User: The target is the bacterial small ribosomal subunit protein uS11.

Target sequence: MARKKNTKRKVKKNVPLGIAHIHTTFNNTIVTITDLNGNAVTWSSAGALGFKGSRKSTPFAAQLAAEAVAKAAMEHGMVKVETFITGPGPGREAAIRSLQAAGLEITAIKDVTAVPHNGCRPPKPPRG

Starting nanobody, numbered sequentially along the chain: EVQLVESGGGLVQAGGSLRLSCVASGIISSLNFMAWYRQPPGNERDWVATIIGEEKDYADSVKGRFTVSRDNAKNTLYLQMNSLEPEDTATYYCWDETRHIWGQGTLVTVSS

The two are predicted to dock like this:
């Protein structure tokens, strides 16, 4: 009966413009790419890639996380991203460079680490 | 437009449990990078828990007692709160990190 799904099917749209969210914590780097409406397209983190302890906050881990998400986003047709960065450290520059190296054009870079009170702190890392 | 609505708060005795829900409405493909915060009376909003993908992280004060989870089929984020203490009294908010939106909050009062 419902074999015709071209109007009700979840459509994978070509979204040439998106937002890359680079979020660093003491023990992790998280890269998420969304469309302009904030819907997540792809994400990765150093923890999800199997890095442990202090290695999760290294530029190398950040590079790999950003590379993975950039490649996945480009499979959805993404070409350009505006980049939001939360948190300091060498991982943030490595992530940005990896997005570019994978083929995404970065149209702007915004450091949102000092966002007004209700969102200015990153989640606390696990203690352990 | 995406909106977040928390529910499940109420009055509970110390040692009790509550499960909070945060339902997302609007255009939602997934609740990927979400968090719970709480604001005790007269204090600033404090981080409680974060979930991204399958990774979960907790504030030290709630670790072992609270569990964050997600049901993407229902566009709902959950916070299971066990072994509640009077210091857990607060308004609890869900937060969508990638969309930068807050819910309206749900009040939890823990009496001794």
């Amino acid at each position: 009966m419902a074999r015709k799904k071209n109007t009700k099917r979840k459509v994978k749209k070509n979204v040439p413009l998106g937002i890359a969210h680079i979020h660093t914590t003491f023990n992790n780097t998280i890269v998420t790419i969304t469309d302009l409406n904030g819907n997540a397209v792809t994400w990765s983190s150093a923890g999800a890639l199997g890095f442990k302890g202090s290695r999760k906050s290294t530029p190398f881990a950040a590079q790999l996380a950003a590379e993975a998400v950039a490649k996945a986003a480009m499979e959805h047709g993404m070409v350009k991203v505006e980049t939001f960065i939360t948190g300091p450290g060498p991982g943030r520059e490595a992530a940005i460079r990896s997005l570019q190296a994978a083929g995404l054009e970065i149209t702007a870079i915004k450091d949102v680490t000092a966002v007004p009170h209700n969102g200015c702190r990153p989640p606390k890392p696990p203690r352990g | 437009e995406v909106q977040l609505v928390e529910s499940g708060g109420g009055l509970v005795q110390a040692g009790g449990s509550l499960r909070l829900s945060c339902v997302a409405s609007g255009i939602i493909s997934s609740l990927n990078f979400m968090a719970w915060y709480r604001q005790p009376p007269g204090n600033e909003r404090d981080w409680v828990a974060t979930i991204i993908g399958e990774e979960k992280d907790y504030a030290d004060s709630v670790k072992g007692r609270f569990t964050v989870s997600r049901d993407n089929a229902k566009n709902t984020l959950y916070l299971q709160m066990n072994s509640l203490e009077p210091e857990d009294t607060a308004t609890y908010y869900c937060w969508d990190e990638t969309r930068h939106i807050w819910g309206q909050g749900t009040l939890v009062t823990v009496s001794s």

Expert: Every structure and binding outcome discussed here is computed, not measured.

User: What does T98N in the binder's CDR3 do?

Expert: T98 has no assignable contacts, because the starting design cannot be placed reliably on the target. Predicted binding is essentially unchanged. The mutant's placement is also uncertain, and the starting design remains the template, the best design so far.

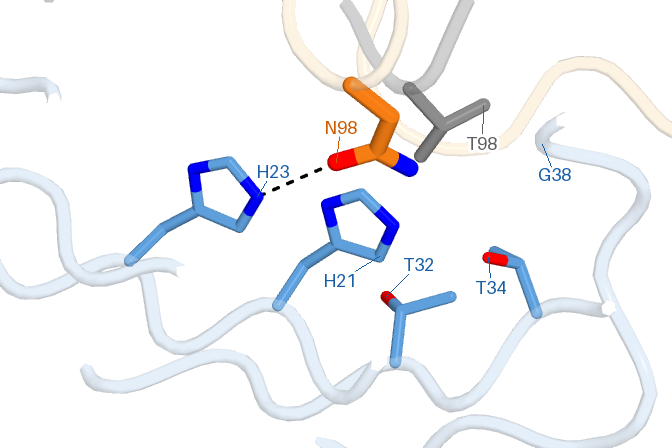
T98N near target H21, H23, T32, T34 and G38, with the old side chain gray, the new one orange and target residues blue. Only one of the repeated predictions is pictured each time, with dashes for its possible hydrogen bonds; some don't hold up in repeat predictions, and the text doesn't count them.

User: What about R99Y next door?

Expert: R99's partners are likewise unknown. The edit is predicted to impair binding and is dropped, with no dependable pose to explain why.

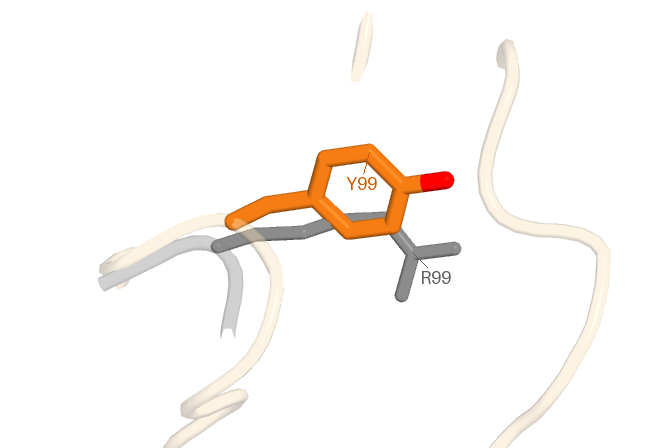
R99Y, with the old binder laid onto the new pose.

User: And S30R in CDR1 with T50K and D57E in CDR2?

Expert: None of the old residues has defined contacts. Together, the edits are predicted to impair binding. The pose stays unresolved, so the cause is unclear, and the template stands.

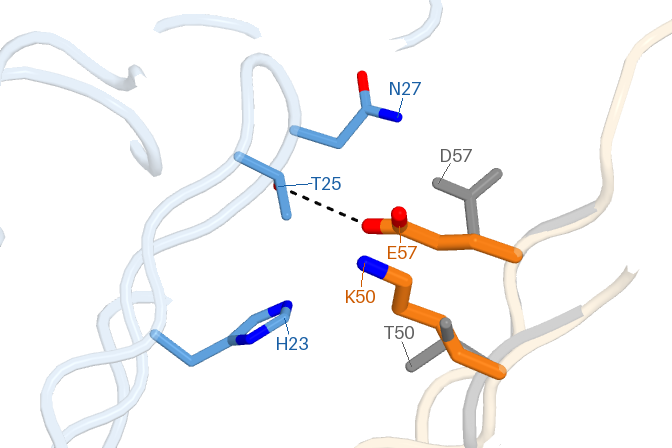
D57E and T50K near target H23, T25 and N27, with the old binder overlaid on the new pose.

User: How about S29T, D57S and R99N, one in each CDR?

Expert: Again the original contacts are unknown. This mutant is also predicted to impair binding and is set aside, without a trustworthy structure to interpret.

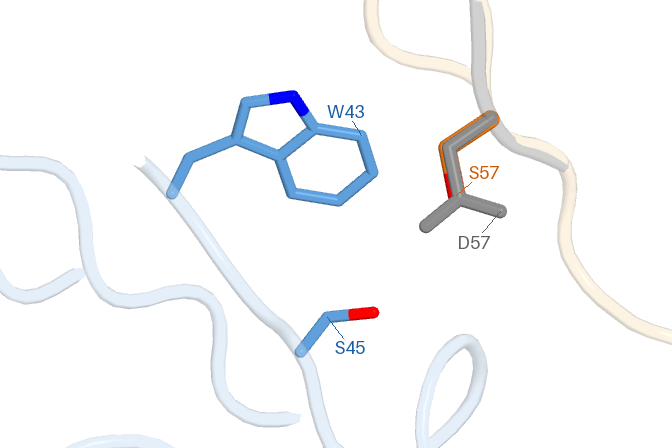
D57S near target W43 and S45, with the old binder overlaid on the new pose.

User: What if R99N comes with F33Y in CDR1 and G53I in CDR2?

Expert: What the old residues touch is still uncertain. The prediction is impaired binding, with no settled pose to suggest a reason. None of these edits is kept.

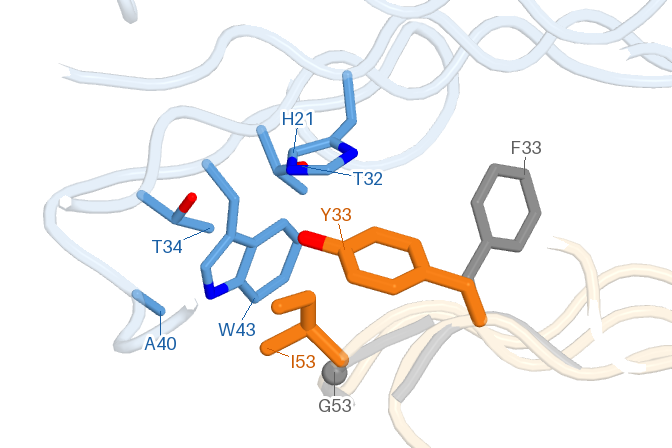
F33Y and G53I near target H21, T32, T34, A40 and W43, with the old binder overlaid on the new pose.

User: What does H100F in CDR3 do?

Expert: H100 has no known partner. The edit is predicted to improve binding, and this mutant becomes the template. The binder now takes a credible pose, with F100 against target H21, F84 and V112. A nonpolar ring probably suits this aromatic, largely hydrophobic patch better than the more polar histidine.

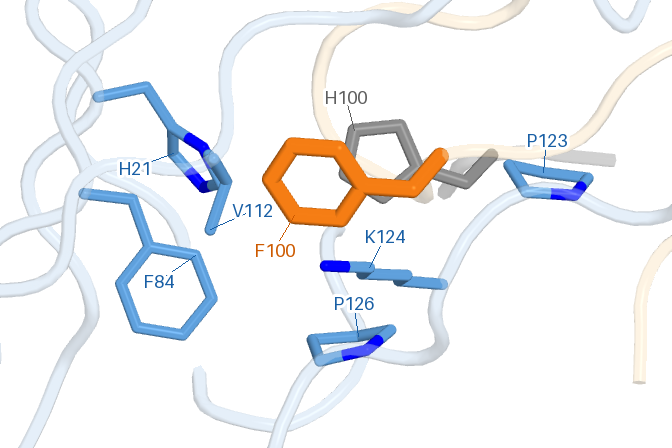
H100F with target residues including H21, F84 and V112.

User: What about I28L and F33L in CDR1, together with T98H?

Expert: In the template, I28 makes no consistent contact and F33 rests on target H23 and I30. T98 touches target H21, T32 and T34 and hydrogen-bonds to the G38 backbone. Binding is predicted to improve, so all three edits carry forward.

L28 still has no steady partner, L33 touches target H23, and H98 lies against H21, T32, T34 and G38. The pose shifts: binder W47 reaches target T25 and binder T50 hydrogen-bonds to target H23, while binder N32 leaves target A40 and W43. The smaller leucine may let the binder settle differently, but no edit can be credited alone.

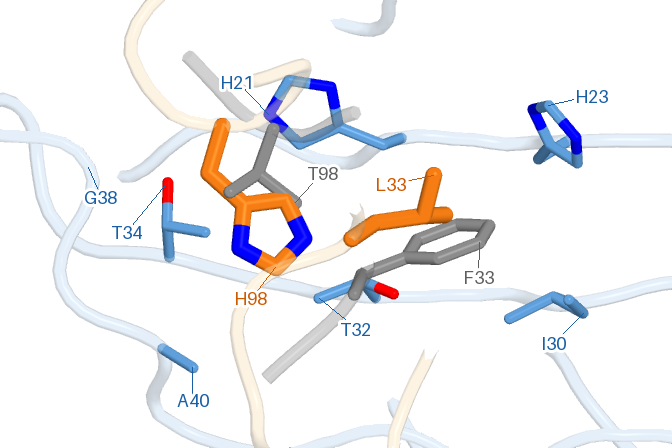
T98H and F33L with target H21, H23, I30, T32, T34 and G38.

User: And L31K in CDR1 with G53A?

Expert: L31 sits against target A40 and W43, while G53 has no stable contact. The pair is predicted to improve binding and joins the template. K31 only grazes those two residues, but A53 now meets W43. Its methyl group plausibly gains nonpolar contact with the indole ring, though the lysine may also contribute.

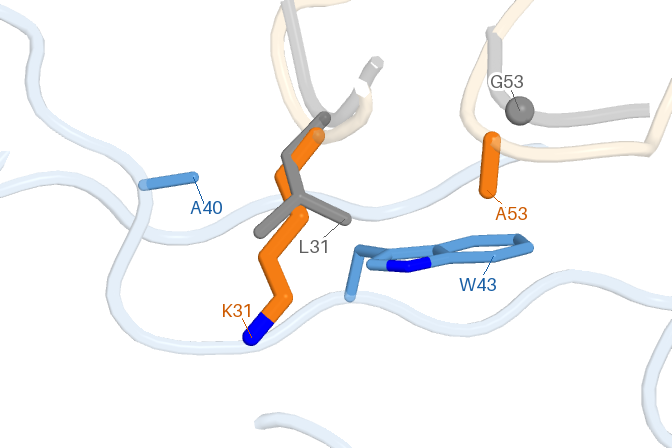
L31K and G53A with target A40 and W43.

User: What happens with T50K, E55H and F100S?

Expert: T50 hydrogen-bonds to target H23. E55, in CDR2, hydrogen-bonds to target N28 and S45 and touches G47, while F100 leans on target H21 and F84. This mutant is predicted to impair binding severely and is discarded. It has no reliable pose. Lysine may crowd H23 and serine gives up the aromatic packing, but the effects cannot be separated.

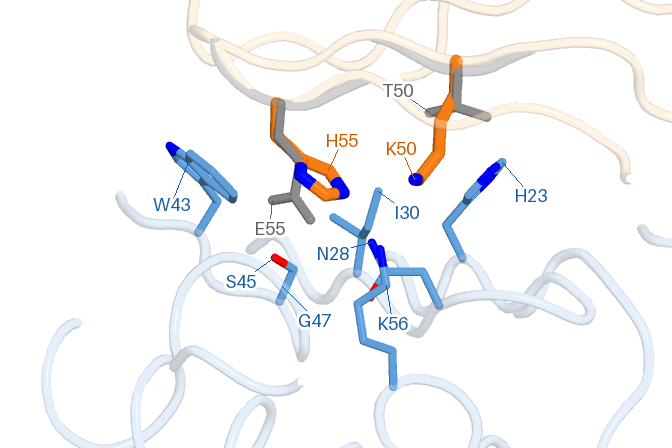
E55H and T50K laid onto the template's pose, near target H23, N28, S45 and G47.

User: How about N32Y in CDR1 with E55D?

Expert: N32 only brushes target G38, while E55 bonds to target N28 and S45. A large impairment of binding is predicted, so the template stays. The binder's placement again becomes uncertain. Aspartate may be too short to bridge those partners, or tyrosine too bulky for its site.

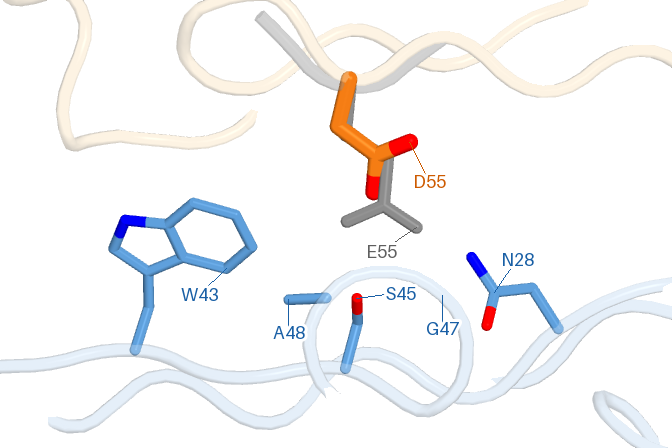
E55D laid onto the template's pose, near target N28, W43, S45 and G47.

User: What do K31P and L33N do?

Expert: K31 lightly touches target A40 and W43, and in this template L33 contacts both H23 and I30 of the target. The edits are predicted to impair binding greatly, and neither is kept.

P31 rests on target W43 and N33 hydrogen-bonds to H23, but the pose moves, separating binder W47 from target T25 and binder T50 from target H23. New contacts, including binder W102 with target P122, apparently fail to compensate. Losing leucine's nonpolar packing or constraining CDR1 with proline could each be responsible.

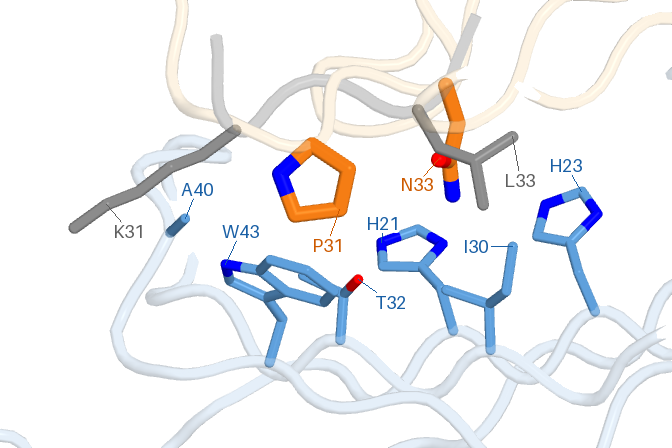
L33N and K31P with target residues including H23, I30, A40 and W43.

User: What if A53G and H98T restore two starting residues?

Expert: A53 lies on target W43, and H98 spans target H21, T32, T34 and G38. The double reversion is predicted to impair binding sharply, leaving the template in place. G53 hardly reaches W43, T98 retains only T34, and binder T50 loses its packing against target H23. Reduced packing is a likely cause, although this mutant cannot show which edit matters more.

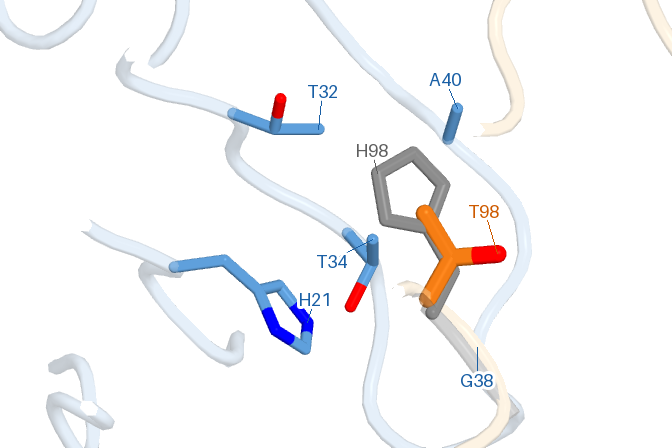
H98T with target H21, T32, T34, G38 and A40.

User: And E55H by itself?

Expert: E55 links target N28 and S45 and touches G47. Replacing it is predicted to impair binding, so glutamate stays. H55 keeps a hydrogen bond to N28 and contacts target I30 and W43, but loses the S45 bond and G47 contact. A flexible carboxylate seems better at joining both polar partners.

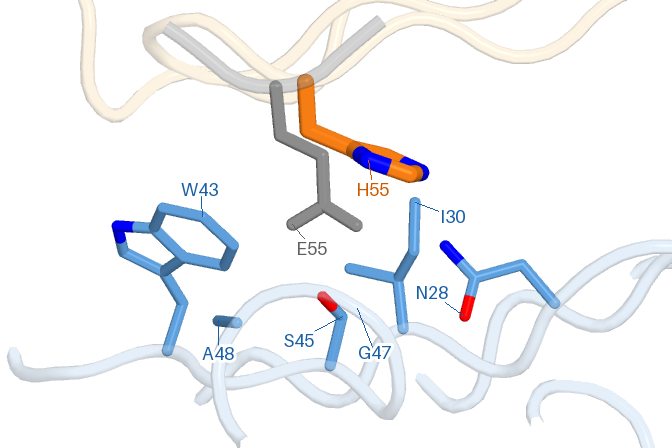
E55H with target N28, I30, W43, S45 and G47.

User: What about T50S, Y58S and R99K?

Expert: T50 bonds to and presses against target H23, Y58 in CDR2 bonds through its backbone to target N27, and R99 just skims target N39. The combination is predicted to impair binding and is not adopted. Yet S50 and S58 preserve the old contacts, and K99 adds hydrogen bonds to target N39 and the N37 backbone while touching G38. The contacts do not explain the loss.

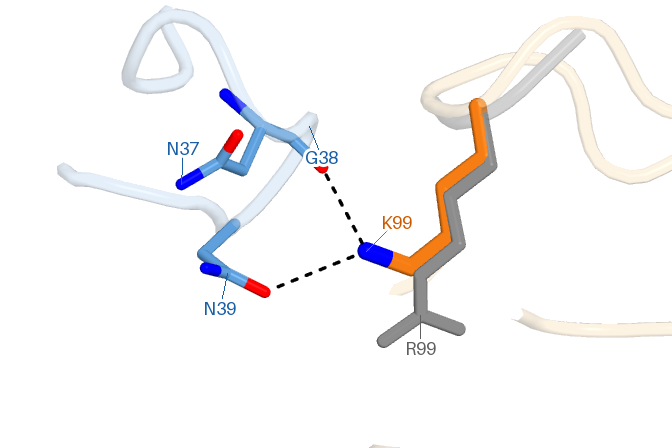
R99K with target N37, G38 and N39.

User: What does H98N do?

Expert: H98 covers target H21, T32, T34 and G38. Binding is predicted to stay about the same, and the template keeps histidine. N98 touches only T34, while binder E55 gains a hydrogen bond to the target's A48 backbone. Histidine's broader contact therefore seems dispensable. This hints that A53G matters in the double reversion, although asparagine and threonine need not behave alike.

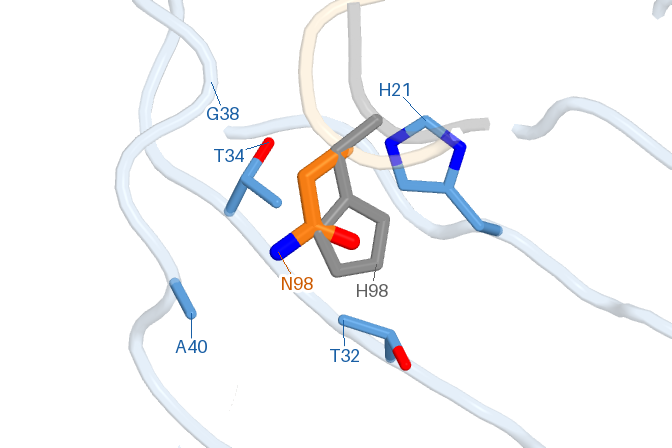
H98N with target H21, T32, T34, G38 and A40.

User: And F100Y?

Expert: F100 nestles against target H21 and F84. Adding the hydroxyl is predicted to impair binding, so phenylalanine stays. Y100 touches the same residues, so the contacts offer no explanation. A cost for placing a polar group here would fit both tyrosine and the original histidine.

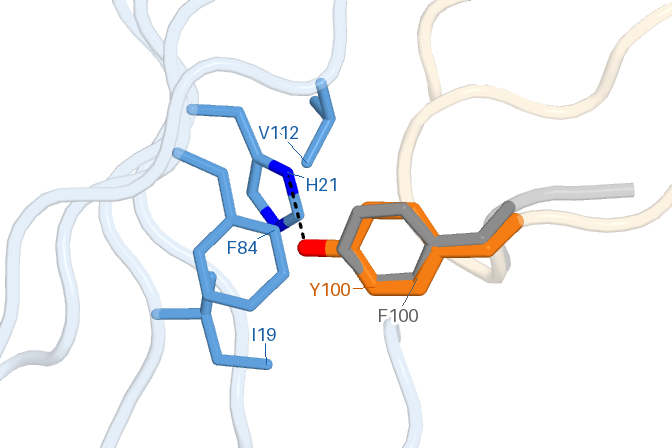
F100Y with target I19, H21, F84 and V112.

User: Which design is best overall, and what does this target want from a binder?

Expert: The current template, carrying I28L, L31K, F33L, G53A, T98H and H100F, is predicted to improve binding greatly over the start, with a confidently modelled interface.

Its sequence is: EVQLVESGGGLVQAGGSLRLSCVASGILSSKNLMAWYRQPPGNERDWVATIIAEEKDYADSVKGRFTVSRDNAKNTLYLQMNSLEPEDTATYYCWDEHRFIWGQGTLVTVSS

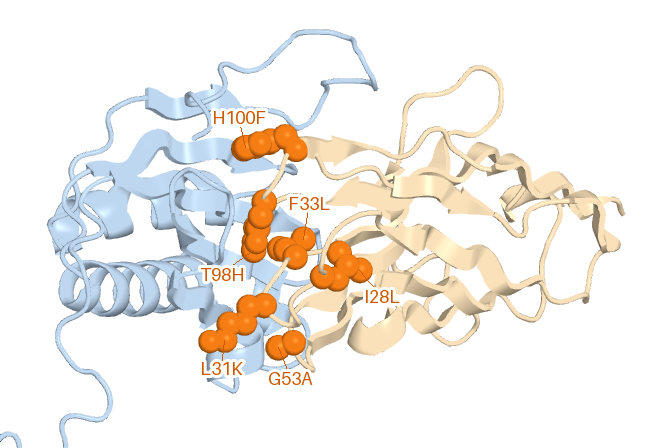
The final complex, with the target pale blue, the binder pale orange and side chains that differ from the start as orange spheres.

The predictions favor nonpolar packing across the target's strands. The clearest case is binder F100 on target H21 and F84. Binder L33 on target H23 and I30, and A53 on target W43, also appear favored, though only through combined edits. Binder W47 on target T25 and I52 on target I30 and W43 add packing but are never varied.

Hydrogen bonds complete the modelled interface: binder E55 reaches target N28 and S45, T50 and E97 reach target H23, D57 reaches target N28, and the Y58 backbone reaches target N27. Binder position 98 accepts histidine or asparagine.

On the binder, the predictions disfavor more polar residues at 100 and histidine at 55. Less certainly, because these come in combinations, they disfavor lysine at 50, aspartate at 55, glycine at 53, and proline at 31 with asparagine at 33.